An isoleucine in a surface loop is the landmark of this site on a ricin B lectin domain-containing protein from Agaricomycetes. The starting design, a 68-residue minibinder, laid its second and third helices around it. The structures and binding effects described here were predicted by a model, and none is an experimental finding.

Target sequence: MMTITPGIYRIRNVATNQYLTPQGGYATAGRPVKFEDFNQEGAQKWKLGYFEELAGTYMIANYVTEVRLQPGIPASRRELPALEVNSVNFTWVIAQAPSGQGYFLVKGDEQDQVAEADATTGEPVLNDLDRSRGERRQMWIFEAAA

Starting binder: MARRYRIPADATPEELAAEIRRVAAELPPDDSLFRDIRRTARELLAAGESRDTLRNFLRDVYRYVEGE

Structure prediction before any mutation:
């Protein structure tokens, strides 16, 4: 199984063909993450590093401010958690999809929860892993950006 | 009720921290989102985050708890 080497990346969704980017191009604690077209700004870059205490997991930190990608608190129990950045040590498992089209971003402590481009809002959220494991909205490409 | 979870405009960082600890302690133990909220609360307080960050976090927690 191939793993993603620690380094600096832009993170692109297979379905939207857009990149995870802090809202407004500036990553501070609590800032929502959105999809945007490619740009050359440092805020669209993410540093992937291993988490020492749990083999096989990563922290994903914004390149400019080092706040970390995590699911936020949803506005109600009827809504999915939107992705945001924050000052906590949130971890992810990066697992290759069976199709080879990309990788799942799996919540580090909950194997059935993945990052997804929401079918309704088009925004990055955390949701249940599709049972077929073939949902392109749950697949991601890590493009080296050093 | 609508006024149950209000944050005074003049709340100090110490008052915000105390309220965050109280609310986090009262969350049910077996839900993964509540586990995430408790961990985030602990780490934000340990990091010495700004008054505004603590206030925004508490508001989001209150909104979620009251959102049913």
């Amino acid at each position: 199984m191939m793993t993603i080497t620690p380094g600096i990346y832009r993170i692109r969704n297979v379905a939207t063909n857009q990149y995870l980017t802090p809202q407004g191009g500036y990553a501070t604690a609590g800032r929502p993450v959105k999809f945007e077209d490619f740009n050359q700004e440092g805020a669209q870059k993410w540093k992937l590093g291993y988490f020492e205490e749990l083999a096989g997991t990563y922290m994903i930190a914004n390149y400019v401010t080092e706040v970390r990608l995590q699911p936020g608190i949803p506005a109600s129990r009827r809504e999915l958690p939107a992705l945001e950045v924050n000052s906590v040590n949130f971890t992810w498992v990066i697992a290759q999809a069976p199709s080879g089209q990309g990788y799942f971003l799996v919540k580090g402590d909950e194997q059935d929860q993945v990052a997804e481009a929401d079918a309704t809002t088009g925004e990055p959220v955390l949701n249940d892993l599709d049972r077929s494991r073939g949902e392109r909205r749950q697949m991601w490409i890590f493009e080296a950006a050093a | 009720m609508a006024r149950r979870y209000r944050i005074p405009a003049d709340a100090t960082p110490e008052e915000l921290a105390a309220e965050i600890r109280r609310v986090a302690a009262e969350l049910p133990p077996d839900d993964s989102l509540f586990r995430d909220i408790r961990r985030t609360a602990r780490e934000l307080l340990a990091a010495g985050e700004s008054r505004d960050t603590l206030r925004n976090f508490l508001r989001d927690v209150y909104r979620y708890v009251e959102g049913e």

Every substitution was in the binder. Each candidate was compared with the parent sequence, meaning the best design up to that point.

## Candidate 1: positions 33 and 60

With L to M at position 33 and D to S at position 60, predicted affinity was maintained. In helix 2, L33 had rested on the target's P74, and the longer methionine also reached I73 and P81. In helix 3, serine touched the target's I73 as aspartate had. The wider contact brought no net benefit, and the parent stayed.

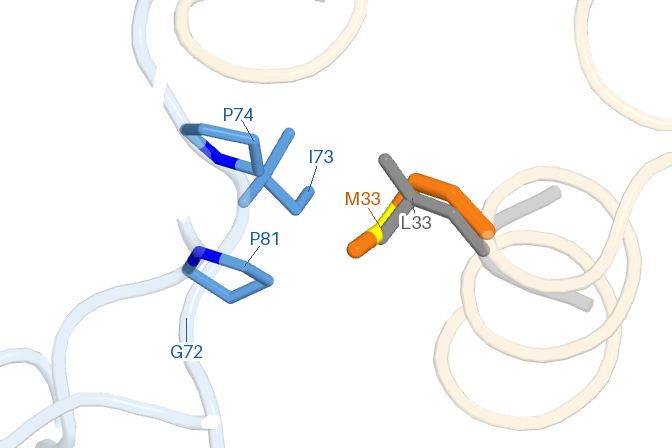
L to M at position 33 beside target I73, P74 and P81, with the old side chain gray, the new one orange and target residues blue. Only one of the repeated predictions is pictured each time, with dashes for its possible hydrogen bonds; a bond that most other predictions lack is treated as absent in the text.

## Candidate 2: position 57

Carrying F to Y at position 57, the binder roughly matched the parent in predicted binding. Either ring on helix 3 lay against the target's I73, so the hydroxyl seemed tolerated. New backbone hydrogen bonds elsewhere, involving the target's K107 and R77, brought no clear advantage, and F57 stayed.

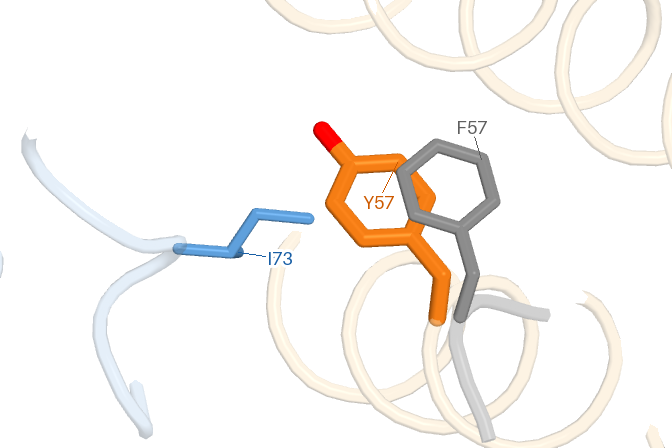
F to Y at position 57 near target I73.

## Candidate 3: positions 36 and 39

With D to I at position 36 and R to N at position 39, the binder likely ranked below the parent. In helix 2, D36 had formed a salt bridge with the target's K107, close to the like-charged D109, while R39 grazed F90. The model could not place this variant reliably. Isoleucine may have suited those charged neighbors poorly, but the two effects were inseparable, and both substitutions were dropped.

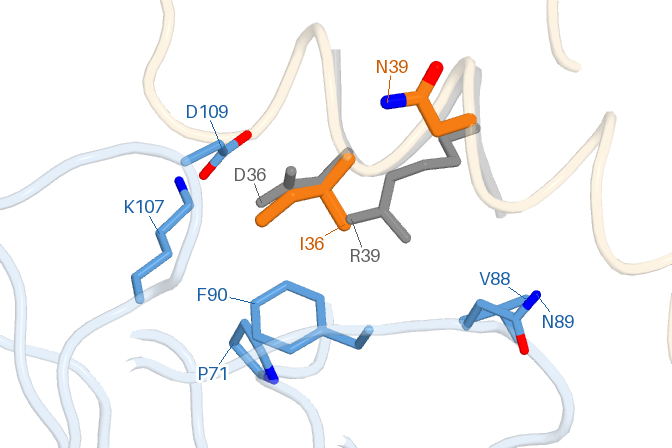
D to I at position 36 and R to N at position 39 near target F90, K107 and D109.

## Candidate 4: positions 53 and 64

According to the model, T to V at position 53 with Y to F at position 64 likely enhanced binding. Both helix 3 substitutions removed a hydroxyl. T53 had only brushed the target's A29, whereas valine packed against it, plausibly a better match for a methyl side chain. F64 kept tyrosine's contacts with target I73, P74, S76 and R77, and the binder's D31 gained a salt bridge to R77. The pair was carried forward.

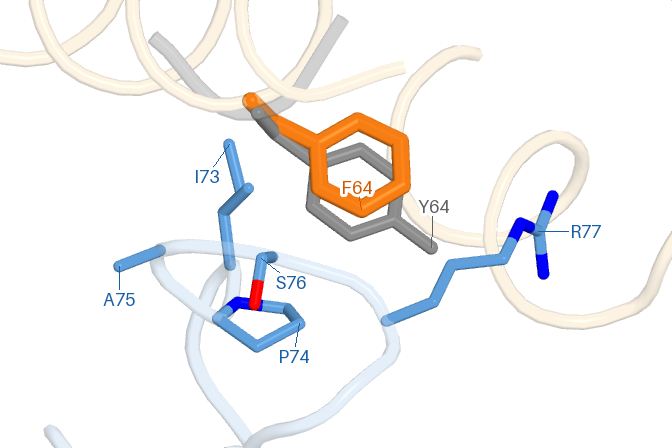
Y to F at position 64 beside the target loop from I73 to R77.

## Candidate 5: positions 33 and 64

With L to A at position 33 and F to L at position 64, predicted affinity decreased sharply. Both parent residues had touched the target's P74, and F64 had covered much of the surrounding loop. Shrinking both may have left too little nonpolar surface there, though the variant gave no dependable pose to inspect. The parent stayed.

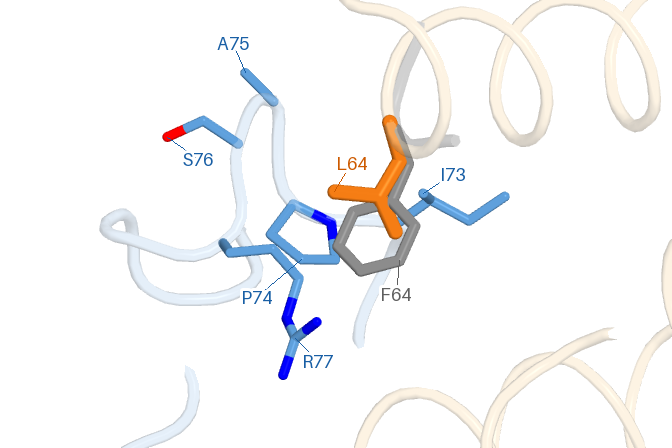
F to L at position 64 near target I73, P74, S76 and R77.

## Candidate 6: positions 40 and 43

Carrying T to S at position 40 and E to R at position 43, the binder badly underperformed the parent in the model. Both helix 2 residues had leaned on the target's V88, and E43 had hydrogen-bonded to the N89 backbone. The variant's placement was uncertain. Losing threonine's methyl group or reversing the charge could have disrupted this patch, and neither was kept.

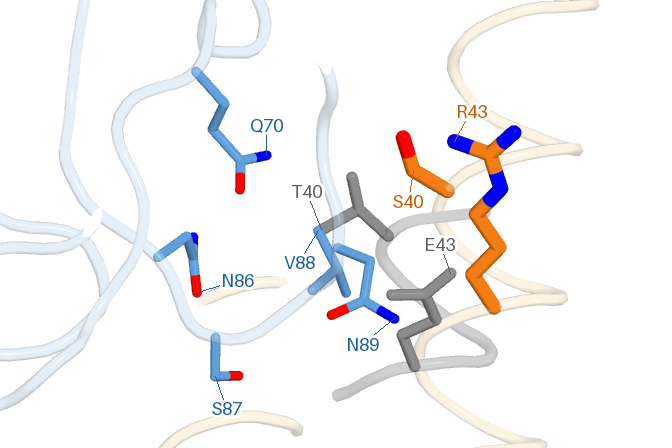
T to S at position 40 and E to R at position 43 near target V88 and N89.

## Candidate 7: positions 35 and 63

With R to L at position 35 and R to W at position 63, the binder likely ranked far below the parent. R35 in helix 2 had paired with the target's D109, despite lying near K107, and R63 in helix 3 had rested on A75. No trustworthy pose emerged. Leucine could not form that salt bridge, and tryptophan may have fitted the loop poorly. Both arginines stayed.

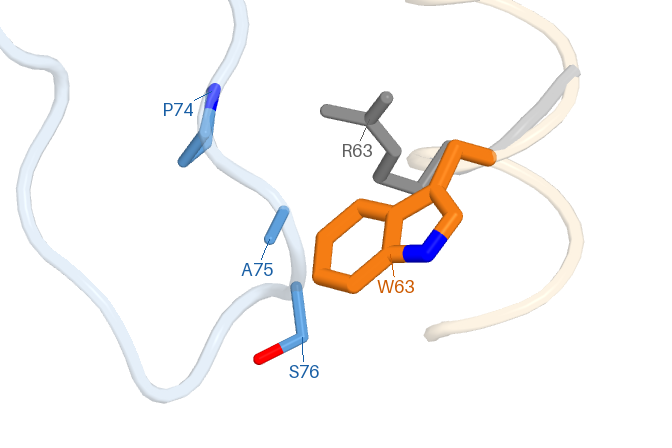
R to W at position 63 near target P74, A75 and S76, with the variant overlaid on the earlier design's pose.

## Candidate 8: positions 49 and 61

The model suggested that E to R at position 49 with V to I at position 61 greatly diminished binding. From the loop between the helices, E49 had hydrogen-bonded to the target's S87, which arginine merely touched. Either residue at 61 only skimmed the target's I73. Binder S32 and R35 also lost their links to target E110 and D109, suggesting a wider disturbance. The pair was discarded.

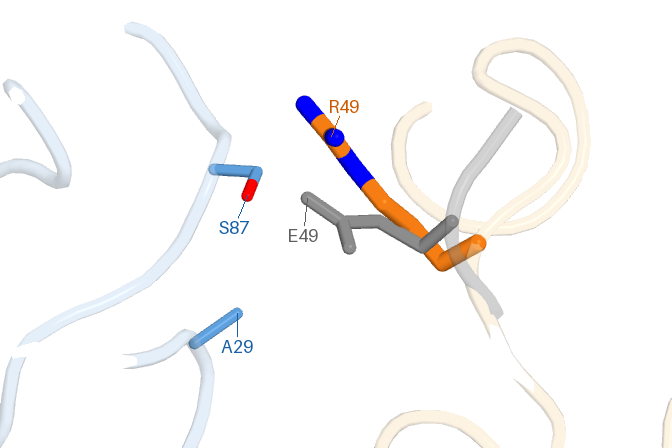
E to R at position 49 near target A29 and S87.

## Candidate 9: positions 39 and 64

With R to Y at position 39 and F to V at position 64, predicted affinity fell steeply. Tyrosine preserved the hydrogen bond R39 had been making to the target's N89 backbone. Valine lost the target's P74, and binder T40 came away from target V88. Short, branched valine is a poor helix former and may have contributed, but it was not tested alone. The parent stayed.

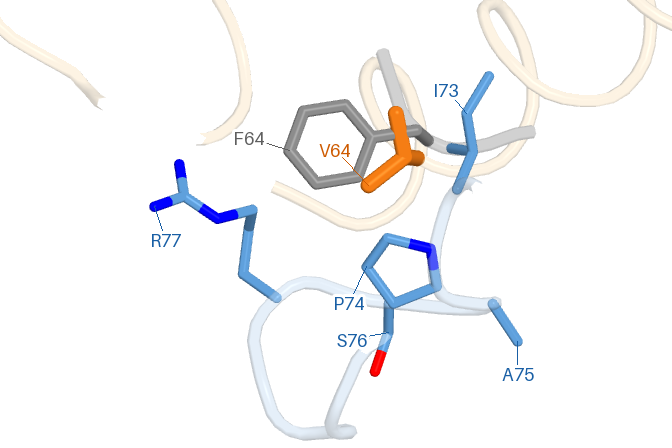
F to V at position 64 beside target I73, P74, S76 and R77.

## Candidate 10: positions 41 and 64

Carrying A to G at position 41 and F to L at position 64, the binder was predicted to outperform the parent. Position 41, in helix 2, made no lasting target contact either way. L64 gave up the target's P74 but held I73, S76 and R77. Binder L33 gained contact with R77, while E68 lost its salt bridge there.

These contacts did not explain the gain. They did show that an aromatic ring at 64 was dispensable, which cast suspicion on A33 in candidate 5. Both substitutions were kept.

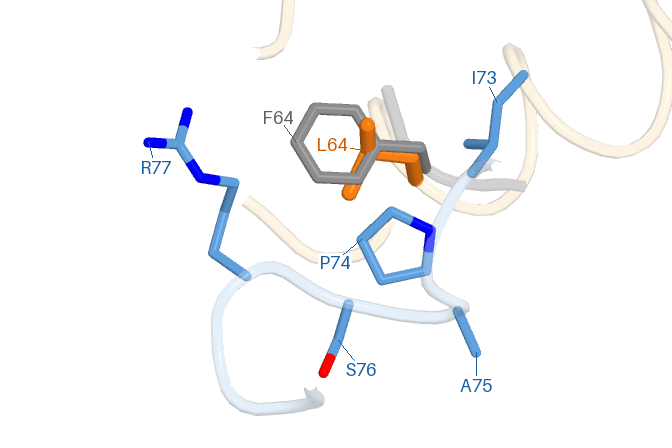
F to L at position 64 against the target loop from I73 to R77.

## Candidate 11: positions 43 and 67

With E to Q at position 43 and G to S at position 67, the binder likely ranked above the parent. Glutamine kept the contact with target V88 and the hydrogen bond to the N89 backbone, so no charge seemed necessary there. At the end of helix 3, serine reached the target's S76, where glycine had made no consistent contact. Binder E68 regained its salt bridge to target R77 as L64 let go of that residue. Either substitution could have helped, and both went forward.

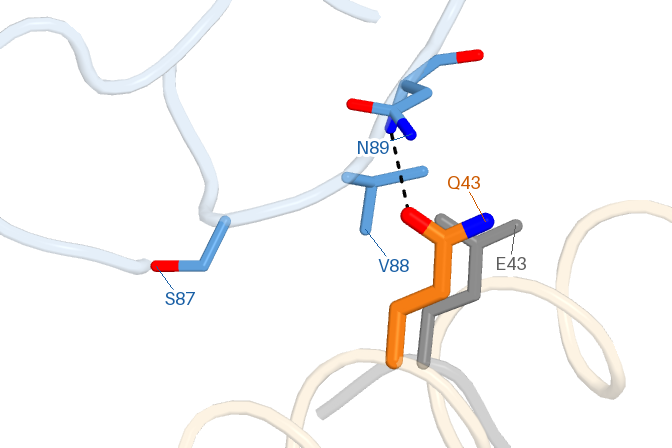
E to Q at position 43 beside target S87, V88 and N89.

## Candidate 12: position 36

By the model's account, D to Q at position 36 likely enhanced binding. Aspartate's salt bridge to the target's K107 had come with an unfavorable neighbor, D109. Glutamine instead hydrogen-bonded to the target's Q70 and the P71 backbone. The neutral amide probably relieved repulsion while still satisfying polar partners, which isoleucine in candidate 3 could not have done. Q36 joined the parent sequence.

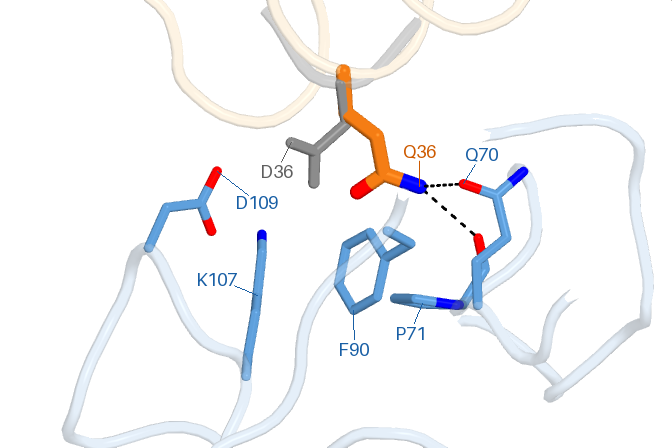
D to Q at position 36 among target Q70, P71, K107 and D109.

## Candidate 13: position 60

With D to R at position 60, predicted affinity decreased greatly. Arginine still touched the target's I73 and even added a salt bridge to E84, so the contacts did not account for the loss. Since serine had appeared tolerated in candidate 1, arginine's bulk or positive charge was a likelier cause than the missing acid. D60 stayed.

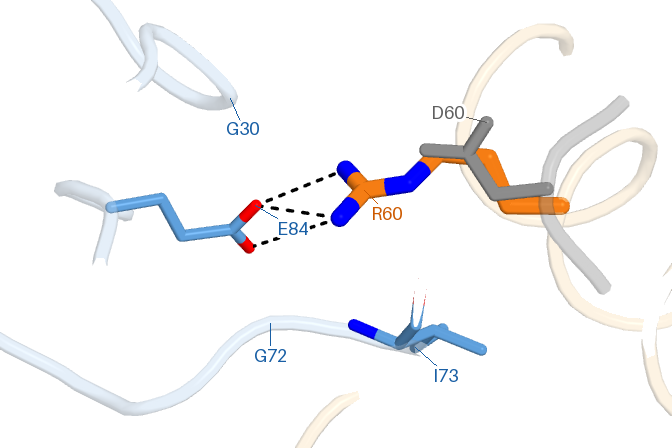
D to R at position 60 near target I73 and E84.

## Candidate 14: position 61

Carrying V to A at position 61, the binder underperformed the parent in predicted binding. Both side chains made only glancing contact with the target's I73, but binder L33 lost its hold on target R77. Valine may have supported the packing between the binder's helices, and it was retained.

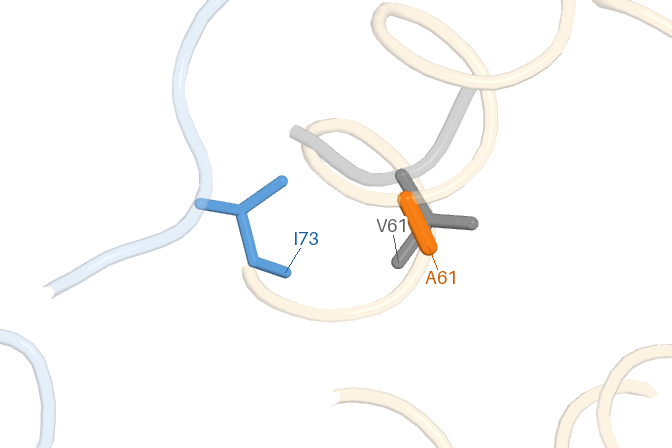
V to A at position 61 near target I73.

## Candidate 15: position 68

With E to L at position 68, the binder likely ranked below the parent. At the binder's C-terminus, leucine still lay against the target's R77 but could not replace glutamate's salt bridge. That charge pairing probably mattered, and E68 stayed.

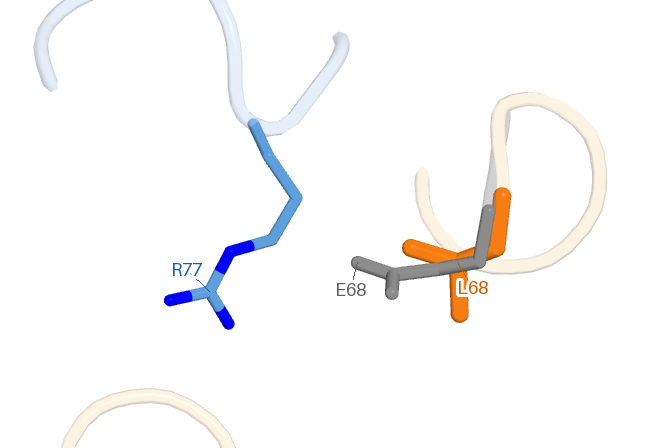
E to L at position 68 beside target R77.

## Candidate 16: positions 52 and 57

The model indicated that D to E at position 52 with F to Y at position 57 likely diminished binding. Neither acid at 52, in helix 3, held a target contact, and tyrosine met the target's I73 as phenylalanine had. The contacts offered no explanation. Y57 had been neutral in candidate 2, so either E52 or the changed background might have been responsible. Neither substitution was kept.

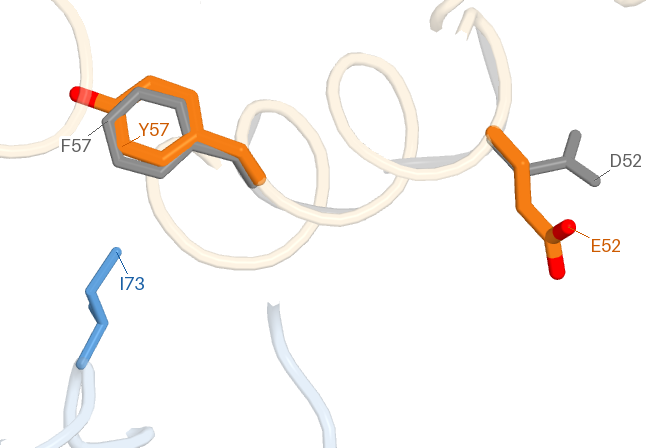
D to E at position 52 and F to Y at position 57, with target I73.

## Candidate 17: positions 40 and 49

With T to H at position 40 and E to N at position 49, predicted affinity dropped heavily. Histidine stayed on the target's V88 but lost the hydrogen bond T40 had been making to Q70. Asparagine kept the hydrogen bond to target S87 without glutamate's packing. Binder Q36 also lost the target's P71 backbone, and V53 left A29. The larger ring may have displaced helix 2, though N49 could have contributed. The parent stayed.

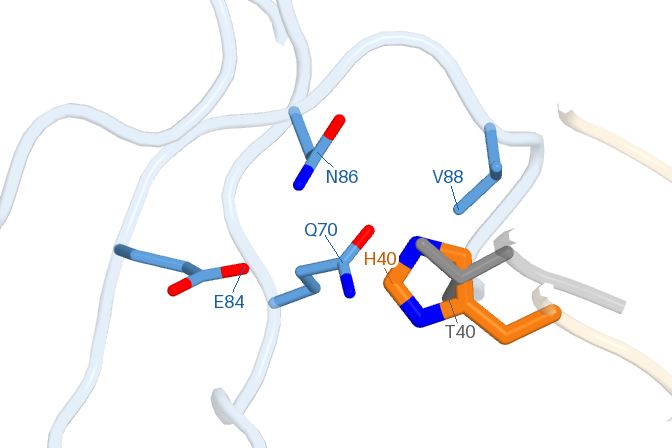
T to H at position 40 near target Q70 and V88.

## What the predictions favored

Candidate 12 was the best overall, with a confidently modelled interface and far better predicted binding than the start. It differed from the start by Q36, G41, Q43, V53, L64 and S67.

Final binder: MARRYRIPADATPEELAAEIRRVAAELPPDDSLFRQIRRTGRQLLAAGESRDVLRNFLRDVYRLVESE

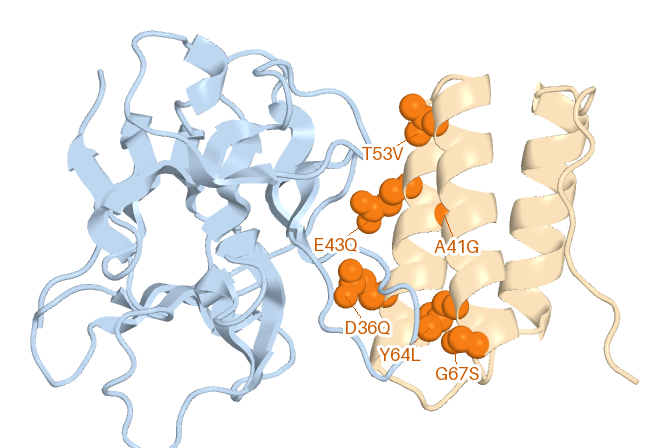
The final complex, with the target pale blue, the binder pale orange and side chains differing from the start as orange spheres.

The predictions favored nonpolar cover for the target's I73 to R77 loop, supplied by binder L33, I37, F57 and L64, with V61 probably supporting them and V53 meeting target A29. Around that cover they favored well-matched polar groups: Q36 and T40 toward target Q70, Q43 toward V88 and the N89 backbone, E49 toward S87, S67 beside S76, and the acids D31 and E68 toward R77. The clearest single gain came from a neutral amide at binder position 36.

They disfavored arginine at binder position 60, alanine at 61 and leucine at 68. Less certainly, because the evidence came from paired substitutions, they argued against shrinking L33, putting valine at 64, or replacing R35, R39, T40, E49 or R63. An extra contact, even a salt bridge, was not enough on its own to improve predicted binding.